# Mutating an antibody Fv against a bacterial DUF2442 domain-containing protein

Target sequence (residues written without a prefix): MDRATPLIRSVATPAHARVSIDASDGNRYEADLSSLSAVYCFPPDAAEWSRVSIDSDGLALVWASGFEVHVDQIIGLATRAEPIASRMVRS

Starting Fv (heavy chain H: and light chain L:, each numbered sequentially): VH: EVQLVESGGGLIQPGGSLRLSCVVSGFSIRYVYMSWIRQAPGKGLEWVSVILLRGTTFYADSVKGRFTISRDSSQNTLYLQMNSLRAEDTAVYYCARYDENGAAWGQGTLVTVSS VL: DIQMTQSPSPLSASVGDRVTITCQASQDIYKQLNWYQQKPGKAPKLLIHDASTLQAGVPSRFSGSGSGTDFTFTISSLQPEDIATYYCQQIFKLPLTFGGGTKVEIK

Predicted structure:
């Protein structure tokens, strides 16, 4: 059995080219995806960026422009990872 | 080292079919966007098709319905199935990868469609 | 489809000249534009992505600028090895269209 890829449970877009995801591995990842503007169909501004959805399998973020990013790419570009459970304890 | 090697080109009559292959090394095609671009002899570059990370495909209008892009991640190979070939499909066909560092191209394979 | 109009074509210049190639998009493509160099019998080579970002190993005499619809590619001092055809490509919207190319020749 191959190692299971974490699934994306939720997404936020705090700024253009930035995402915050809660993943099935129990972590939140915050990533700057601006380097992927070299890949085609990159959403050009905050309004288009905020119109993100999670793919039906939970493996990717998708935009109407045709831009996609796989959860492994998001984790690999993440600037911060934070356990979701530690955030809940503070409340 | 990153390499992209196209093959499968050749001489075919109008209405015929060919399948092009692009074998890649130095990276996995699972996590990158892969495209076919073509160049008719003495002419400019024309984008042909792309396959996205999740397998969604798009085509230039000139080839839509006749060409199919696909990949086999286990063999690290990109394909272009070309059906109902026409004389205007004569070109060098390049495969290309697009990622955060931009685009990398193979050296191309020539397809000639002639009676 | 987004049309990319590239000029001049062709272009003749002397070694040491500043060479300027322009590319105009039929609609706003922000900065999502690539520049390629293609030498005879070879595959295109990416020089610049995102309008102005040089690829690693590309000589500093090459540069790009612009956003929106008007883009410029410059060779600050033309060298003999820069004889090639140069293409722009928009990467904003499918289909990912190319300019018609500019063949640069030495006088």

Every structure and outcome below reflects a computer prediction of the interface, with nothing measured in a laboratory.

## Variant 1

H:Y33->M + H:R54->G made predicted binding much weaker than in the starting design. H:Y33 had rested against target V39 and Y40 and hydrogen-bonded to the E68 backbone. H:R54 had formed a salt bridge with D55 and touched A60, V62 and E68. The variant could not be placed reliably, but methionine lacks the ring and hydroxyl, and glycine has no side chain, so either loss could have mattered.

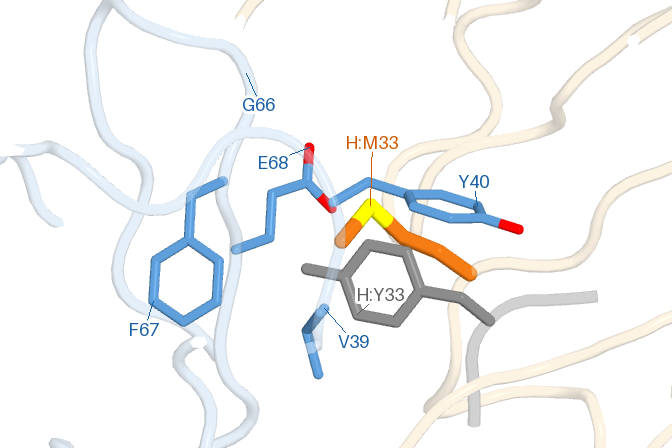
H:Y33->M, with the old side chain in gray, the new one in orange, and target V39, Y40, G66, F67 and E68 in blue. Only one of the repeated predictions is pictured each time, with dashes for its possible hydrogen bonds; the text counts only contacts that most of the models share.

## Variant 2

H:Y98->E + L:D50->H was expected to reduce affinity. The glutamate still lay against target Y40, and the histidine, like the aspartate before it, only grazed S37. H:E100 gained a contact with L36. A negative charge beside the Y40 ring may have been costly, since carboxylates prefer water or polar partners.

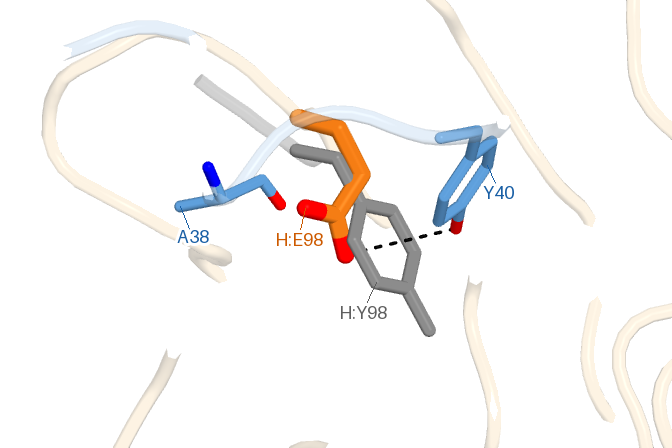
H:Y98->E beside target A38 and Y40.

## Variant 3

With H:D99->V + L:I91->Y, the modelled interaction got much weaker. H:D99 had only brushed target A38 and V39, whereas L:I91 had fitted against A38 and Y40 and shared a backbone hydrogen bond with C41. A tyrosine ring may have been too bulky there, though no dependable binding arrangement emerged to confirm this.

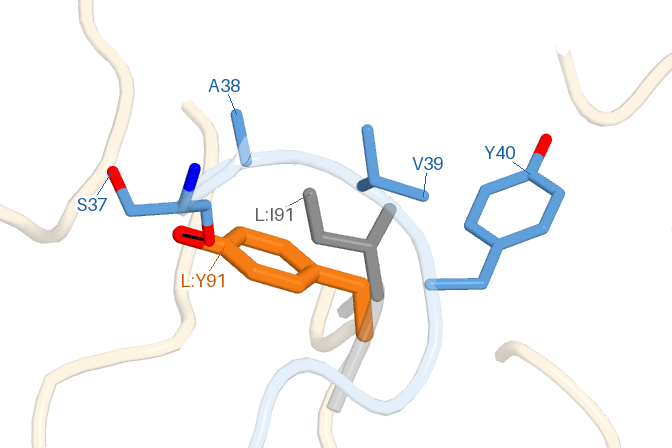
L:I91->Y near target S37, A38, V39 and Y40.

## Variant 4

H:E100->G + L:D50->E was predicted to diminish binding sharply. H:E100 had leaned on target S35, and L:D50 had scarcely reached S37. Glycine may have loosened CDR-H3, the third heavy-chain binding loop, besides removing a contact. The variant's position on the target was too uncertain to reveal new contacts.

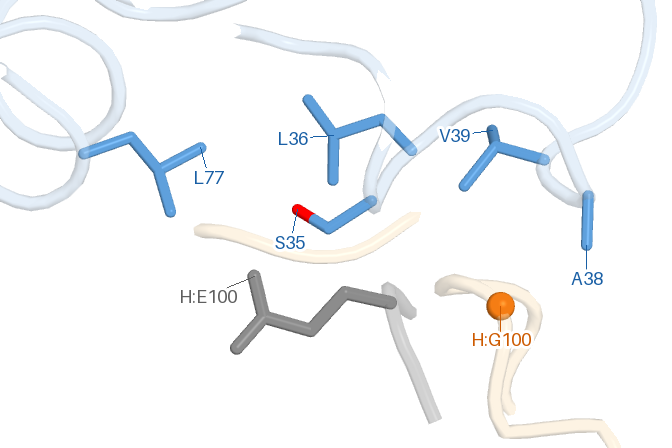
H:E100->G with target S35, L36, A38, V39 and L77.

## Variant 5

Predicted binding was far weaker with H:L53->K + L:Q32->V. H:L53 had touched target V69 and made a backbone hydrogen bond to E68, while L:Q32 had lain against F42. No reliable complex was obtained. Lysine may have been a poor partner for nonpolar V69, and the shorter valine may have fallen short of F42.

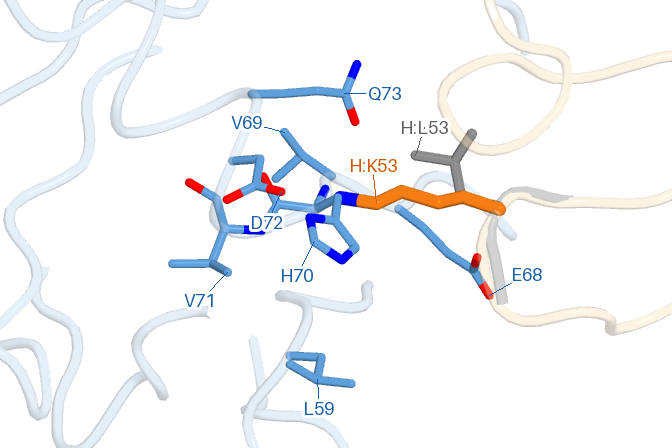
H:L53->K laid onto the earlier design's pose, near target E68, V69 and H70.

## Variant 6

H:Y31->T + H:D99->V weakened the modelled interaction, so the starting Fv remained the best design so far. H:Y31 had covered target H70 and D72 and hydrogen-bonded to D72, but threonine made only a backbone hydrogen bond to Q73. Position H:99 stayed at the margin of A38 and V39. New contacts from H:Y33 to the G66 backbone and from H:E100 to L36 did not compensate, perhaps because the ring against H70 was worth more.

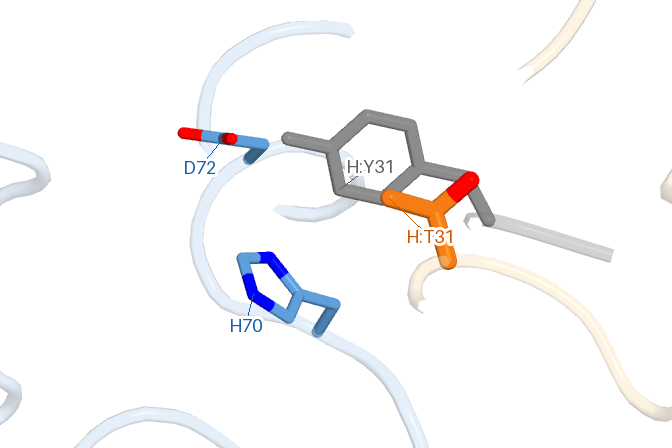
H:Y31->T beside target H70 and D72.

## Variant 7

H:Y98->V + L:F92->I was expected to enhance affinity, and both mutations were carried forward. The smaller side chains kept their predecessors' partners, H:V98 meeting target Y40 and L:I92 meeting P44. Elsewhere, L:Y30 gained a hydrogen bond to D45, and L:D50 settled against S37 and hydrogen-bonded to it. Less bulk may have let the light chain sit more closely, but this variant could not separate the two mutations.

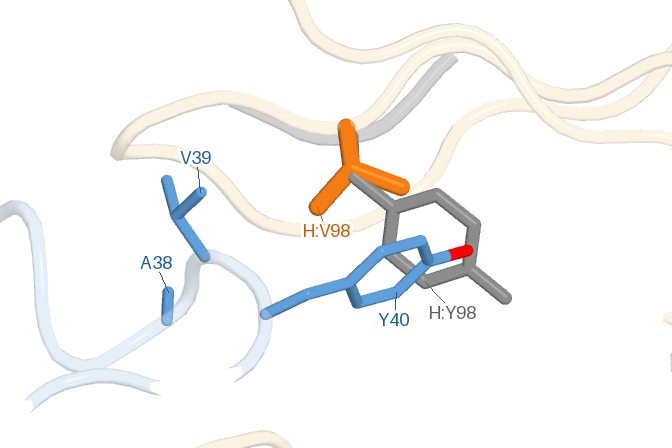
H:Y98->V near target A38, V39 and Y40.

## Variant 8

L:L94->Q gave weaker predicted binding than the best design so far, variant 7. Leucine had nestled against target C41, which glutamine hardly reached. The hydrogen bond from H:Y31 to D72 also disappeared. As the only mutation, this one accounted for the decline, probably because a polar amide suited the fairly nonpolar cysteine less well.

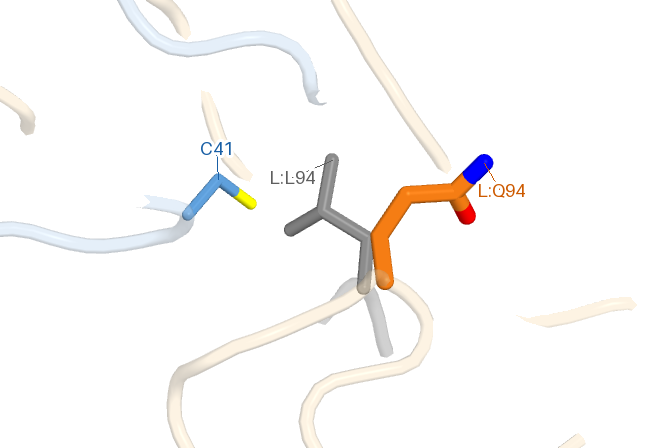
L:L94->Q beside target C41.

## Variant 9

For H:Y31->F + L:L94->P, the modelled interaction got far weaker. Phenylalanine kept the contact with target H70 but lost D72, while proline still touched C41. H:R54 also lost its packing against A60, as did L:D50 against S37. Proline restricts the backbone and may have reshaped CDR-L3, although its effect was not isolated.

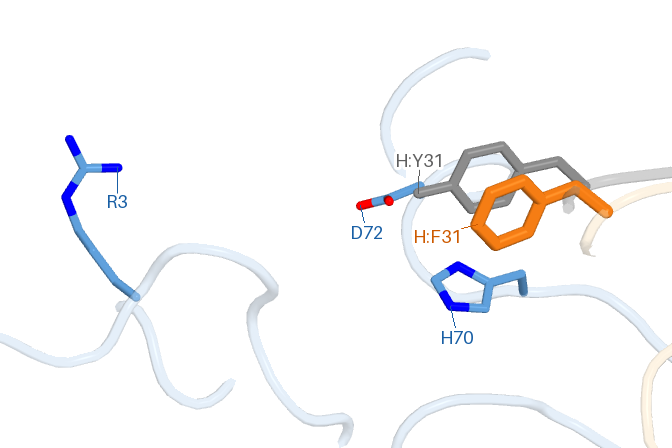
H:Y31->F with target R3, H70 and D72.

## Variant 10

H:S35->G + H:R54->Y was expected to reduce affinity greatly. Glycine gave up the serine's contact with target Y40. H:R54 had formed salt bridges with D55 and E68 while lying along A60 and V62, whereas tyrosine met only H70. Neighboring H:L53 lost V69 as well. This acidic patch probably favored arginine's positive charge and long reach over a neutral ring.

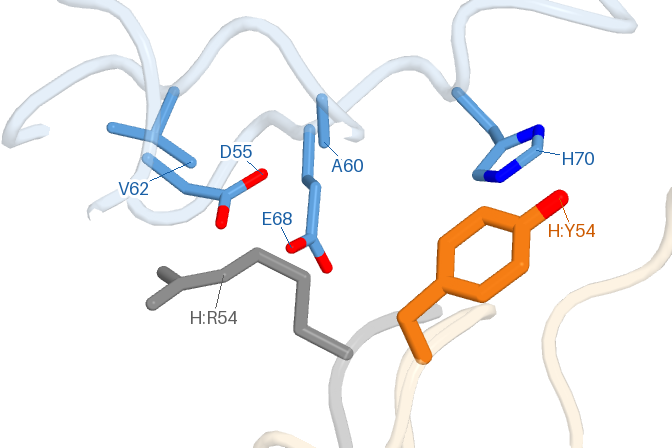
H:R54->Y among target D55, A60, V62, E68 and H70.

## Variant 11

Combining H:Y31->F + L:I91->V left predicted binding much weaker. H:F31 again touched target H70 without D72. L:V91 preserved the Y40 contact and the backbone hydrogen bond with C41 but no longer reached A38. Packing of H:E100 against target S35 and of L:D50 against S37 also vanished. Valine is just one carbon smaller than isoleucine, suggesting that the fit at A38 was exacting.

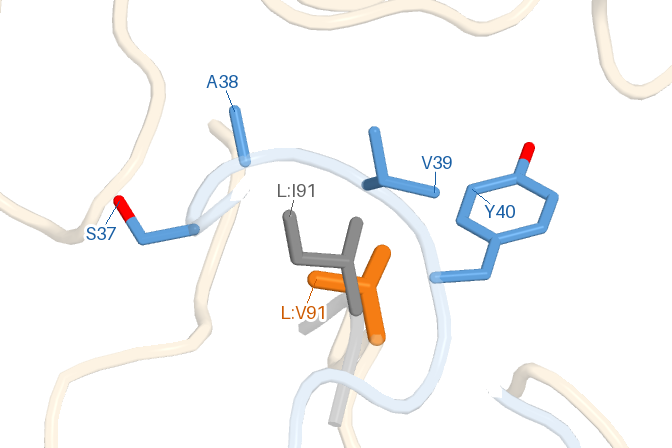
L:I91->V near target S37, A38, V39 and Y40.

## Variant 12

H:Y31->F + H:M34->Y was predicted to boost binding, and this variant became the best design so far. Lacking a hydroxyl, H:F31 gave up the hydrogen bond to target D72, but here its ring lay across H70, D72 and Q73. Neither methionine nor tyrosine at H:34 touched the target consistently. Because the same phenylalanine had appeared in variants 9 and 11, its effect seemed to depend on its company. H:Y34 may have helped indirectly by repositioning CDR-H1.

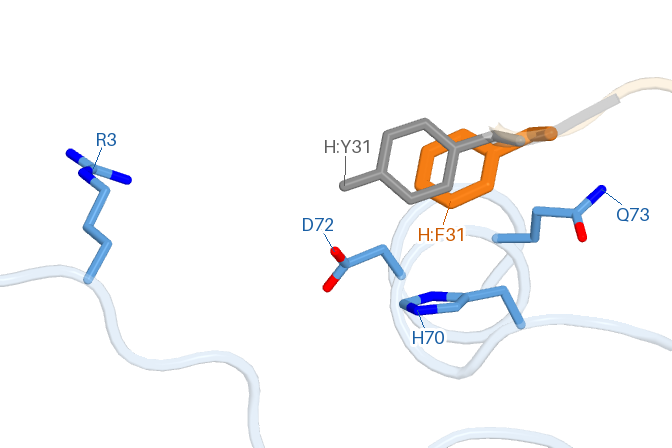
H:Y31->F with target R3, H70, D72 and Q73.

## Variant 13

The modelled interaction became much weaker with H:L52->P + L:Y30->R. Proline retained leucine's contact with target E68 but lost G66. Arginine stayed against P44 and replaced tyrosine's hydrogen bond to D45 with a salt bridge, while L:D50 lost its hold on S37. A new charge pair was thus no guarantee of improvement, and proline may have distorted CDR-H2.

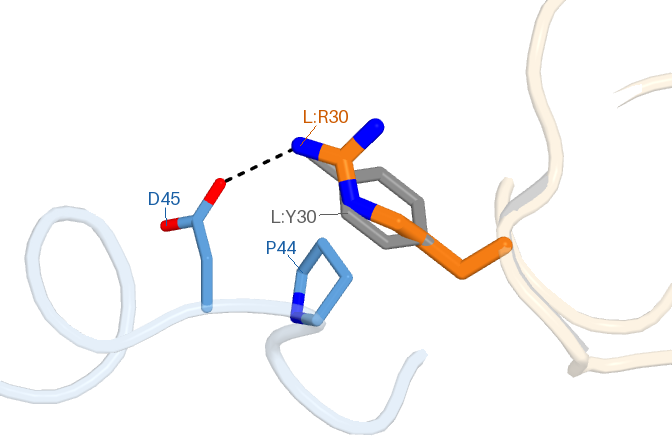
L:Y30->R beside target P44 and D45.

## Variant 14

H:V98->Y, a return to the starting residue, made predicted binding stronger and was kept. Both side chains touched target V39 and Y40, so the contact changes lay elsewhere. H:Y33 gained packing against F67 and a hydrogen bond to Q73, and H:Y34 gained a backbone hydrogen bond to Y40. Meanwhile, H:S35 let go of Y40, and H:E100 of L36.

The larger ring may have seated the altered CDR-H1 better. The result also hinted that L:F92->I had driven the gain in variant 7, although the surrounding sequence had since changed.

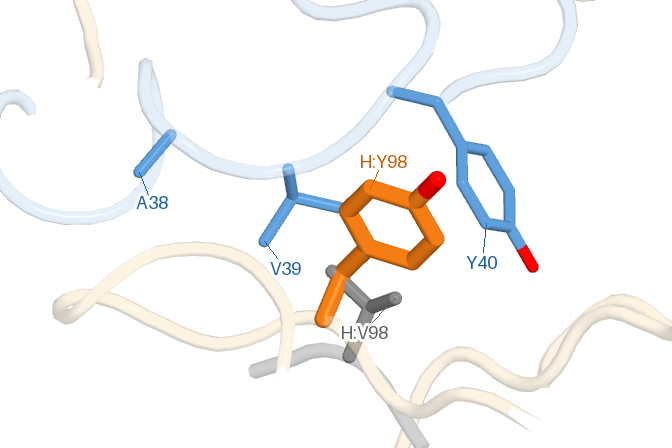
H:V98->Y near target A38, V39 and Y40.

## Variant 15

H:Y98->T + L:I91->K was predicted to diminish binding severely. Threonine touched and hydrogen-bonded to target Y40 but lost V39. Lysine kept A38 and the C41 backbone bond and added hydrogen bonds to the S37 and A38 backbones, but left Y40. The CDR-H1 contacts gained in variant 14 disappeared, while H:S35 regained its bond to Y40. New polar contacts apparently could not replace close packing around the Y40 ring.

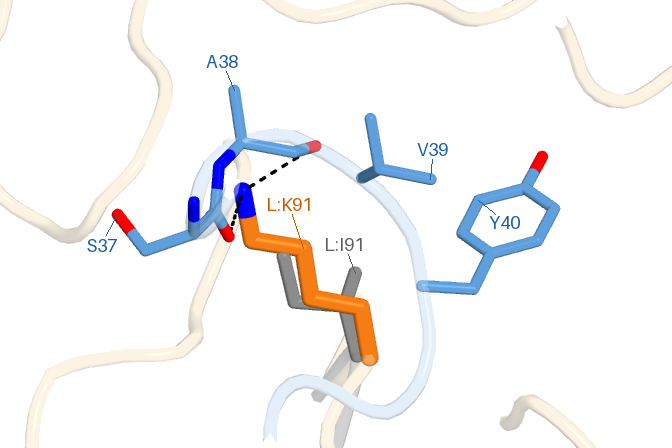
L:I91->K with target S37, A38, V39 and Y40.

## Variant 16

With L:Y30->E + L:I91->M, expected affinity fell steeply. Glutamate still touched target P44 but lost D45, plausibly through repulsion between like charges. Methionine held Y40 and the C41 backbone bond but, like valine earlier, missed A38. The CDR-H1 gains of variant 14 were again lost, and added packing of H:L52 against Y40 and L:Q32 against F42 did not compensate.

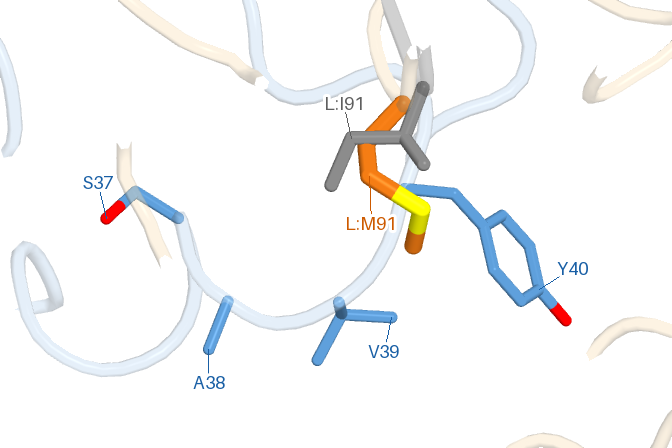
L:I91->M beside target S37, A38, V39 and Y40.

## The final design and the target's preferences

Variant 14 was the best overall, with much stronger predicted binding than the starting Fv and a confidently modelled interface. Its net mutations were H:Y31->F + H:M34->Y + L:F92->I.

Final sequence: VH: EVQLVESGGGLIQPGGSLRLSCVVSGFSIRFVYYSWIRQAPGKGLEWVSVILLRGTTFYADSVKGRFTISRDSSQNTLYLQMNSLRAEDTAVYYCARYDENGAAWGQGTLVTVSS VL: DIQMTQSPSPLSASVGDRVTITCQASQDIYKQLNWYQQKPGKAPKLLIHDASTLQAGVPSRFSGSGSGTDFTFTISSLQPEDIATYYCQQIIKLPLTFGGGTKVEIK

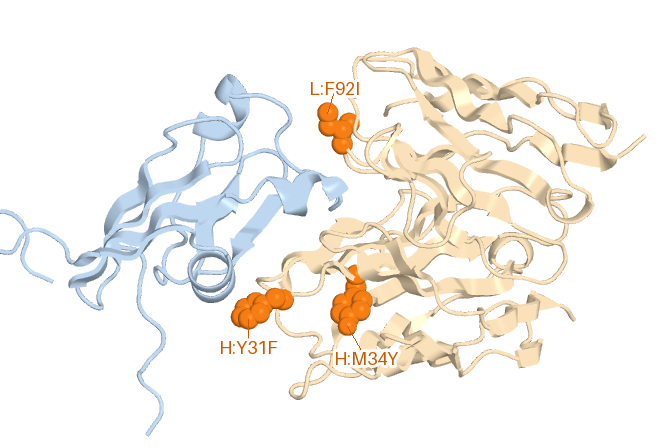
The final complex, with the target in pale blue, the binder in pale orange and side chains that differ from the start as orange spheres.

The predictions favored aromatic and nonpolar side chains around target Y40, supplied by H:Y33, H:V50, H:Y98, L:I91 and L:L96. Isoleucine at L:91 reached both A38 and Y40, and every variant replacing it fared far worse, though each carried a second mutation. Nearby, the predictions favored leucine at L:94 against C41, isoleucine at L:92 against P44, and tyrosine at L:30 to hydrogen-bond with D45.

At the acidic D55 and E68 patch, the preferred partner was the long, positive H:R54, with leucines at H:52 and H:53 along the target strand. Around H70, D72 and Q73, it was a ring at H:31, best as phenylalanine accompanied by H:Y34.

Judging mostly from paired mutations, the predictions disfavored new charges beside Y40, an acid facing D45, a polar replacement for L:L94, and glycine or proline in place of contacting loop residues.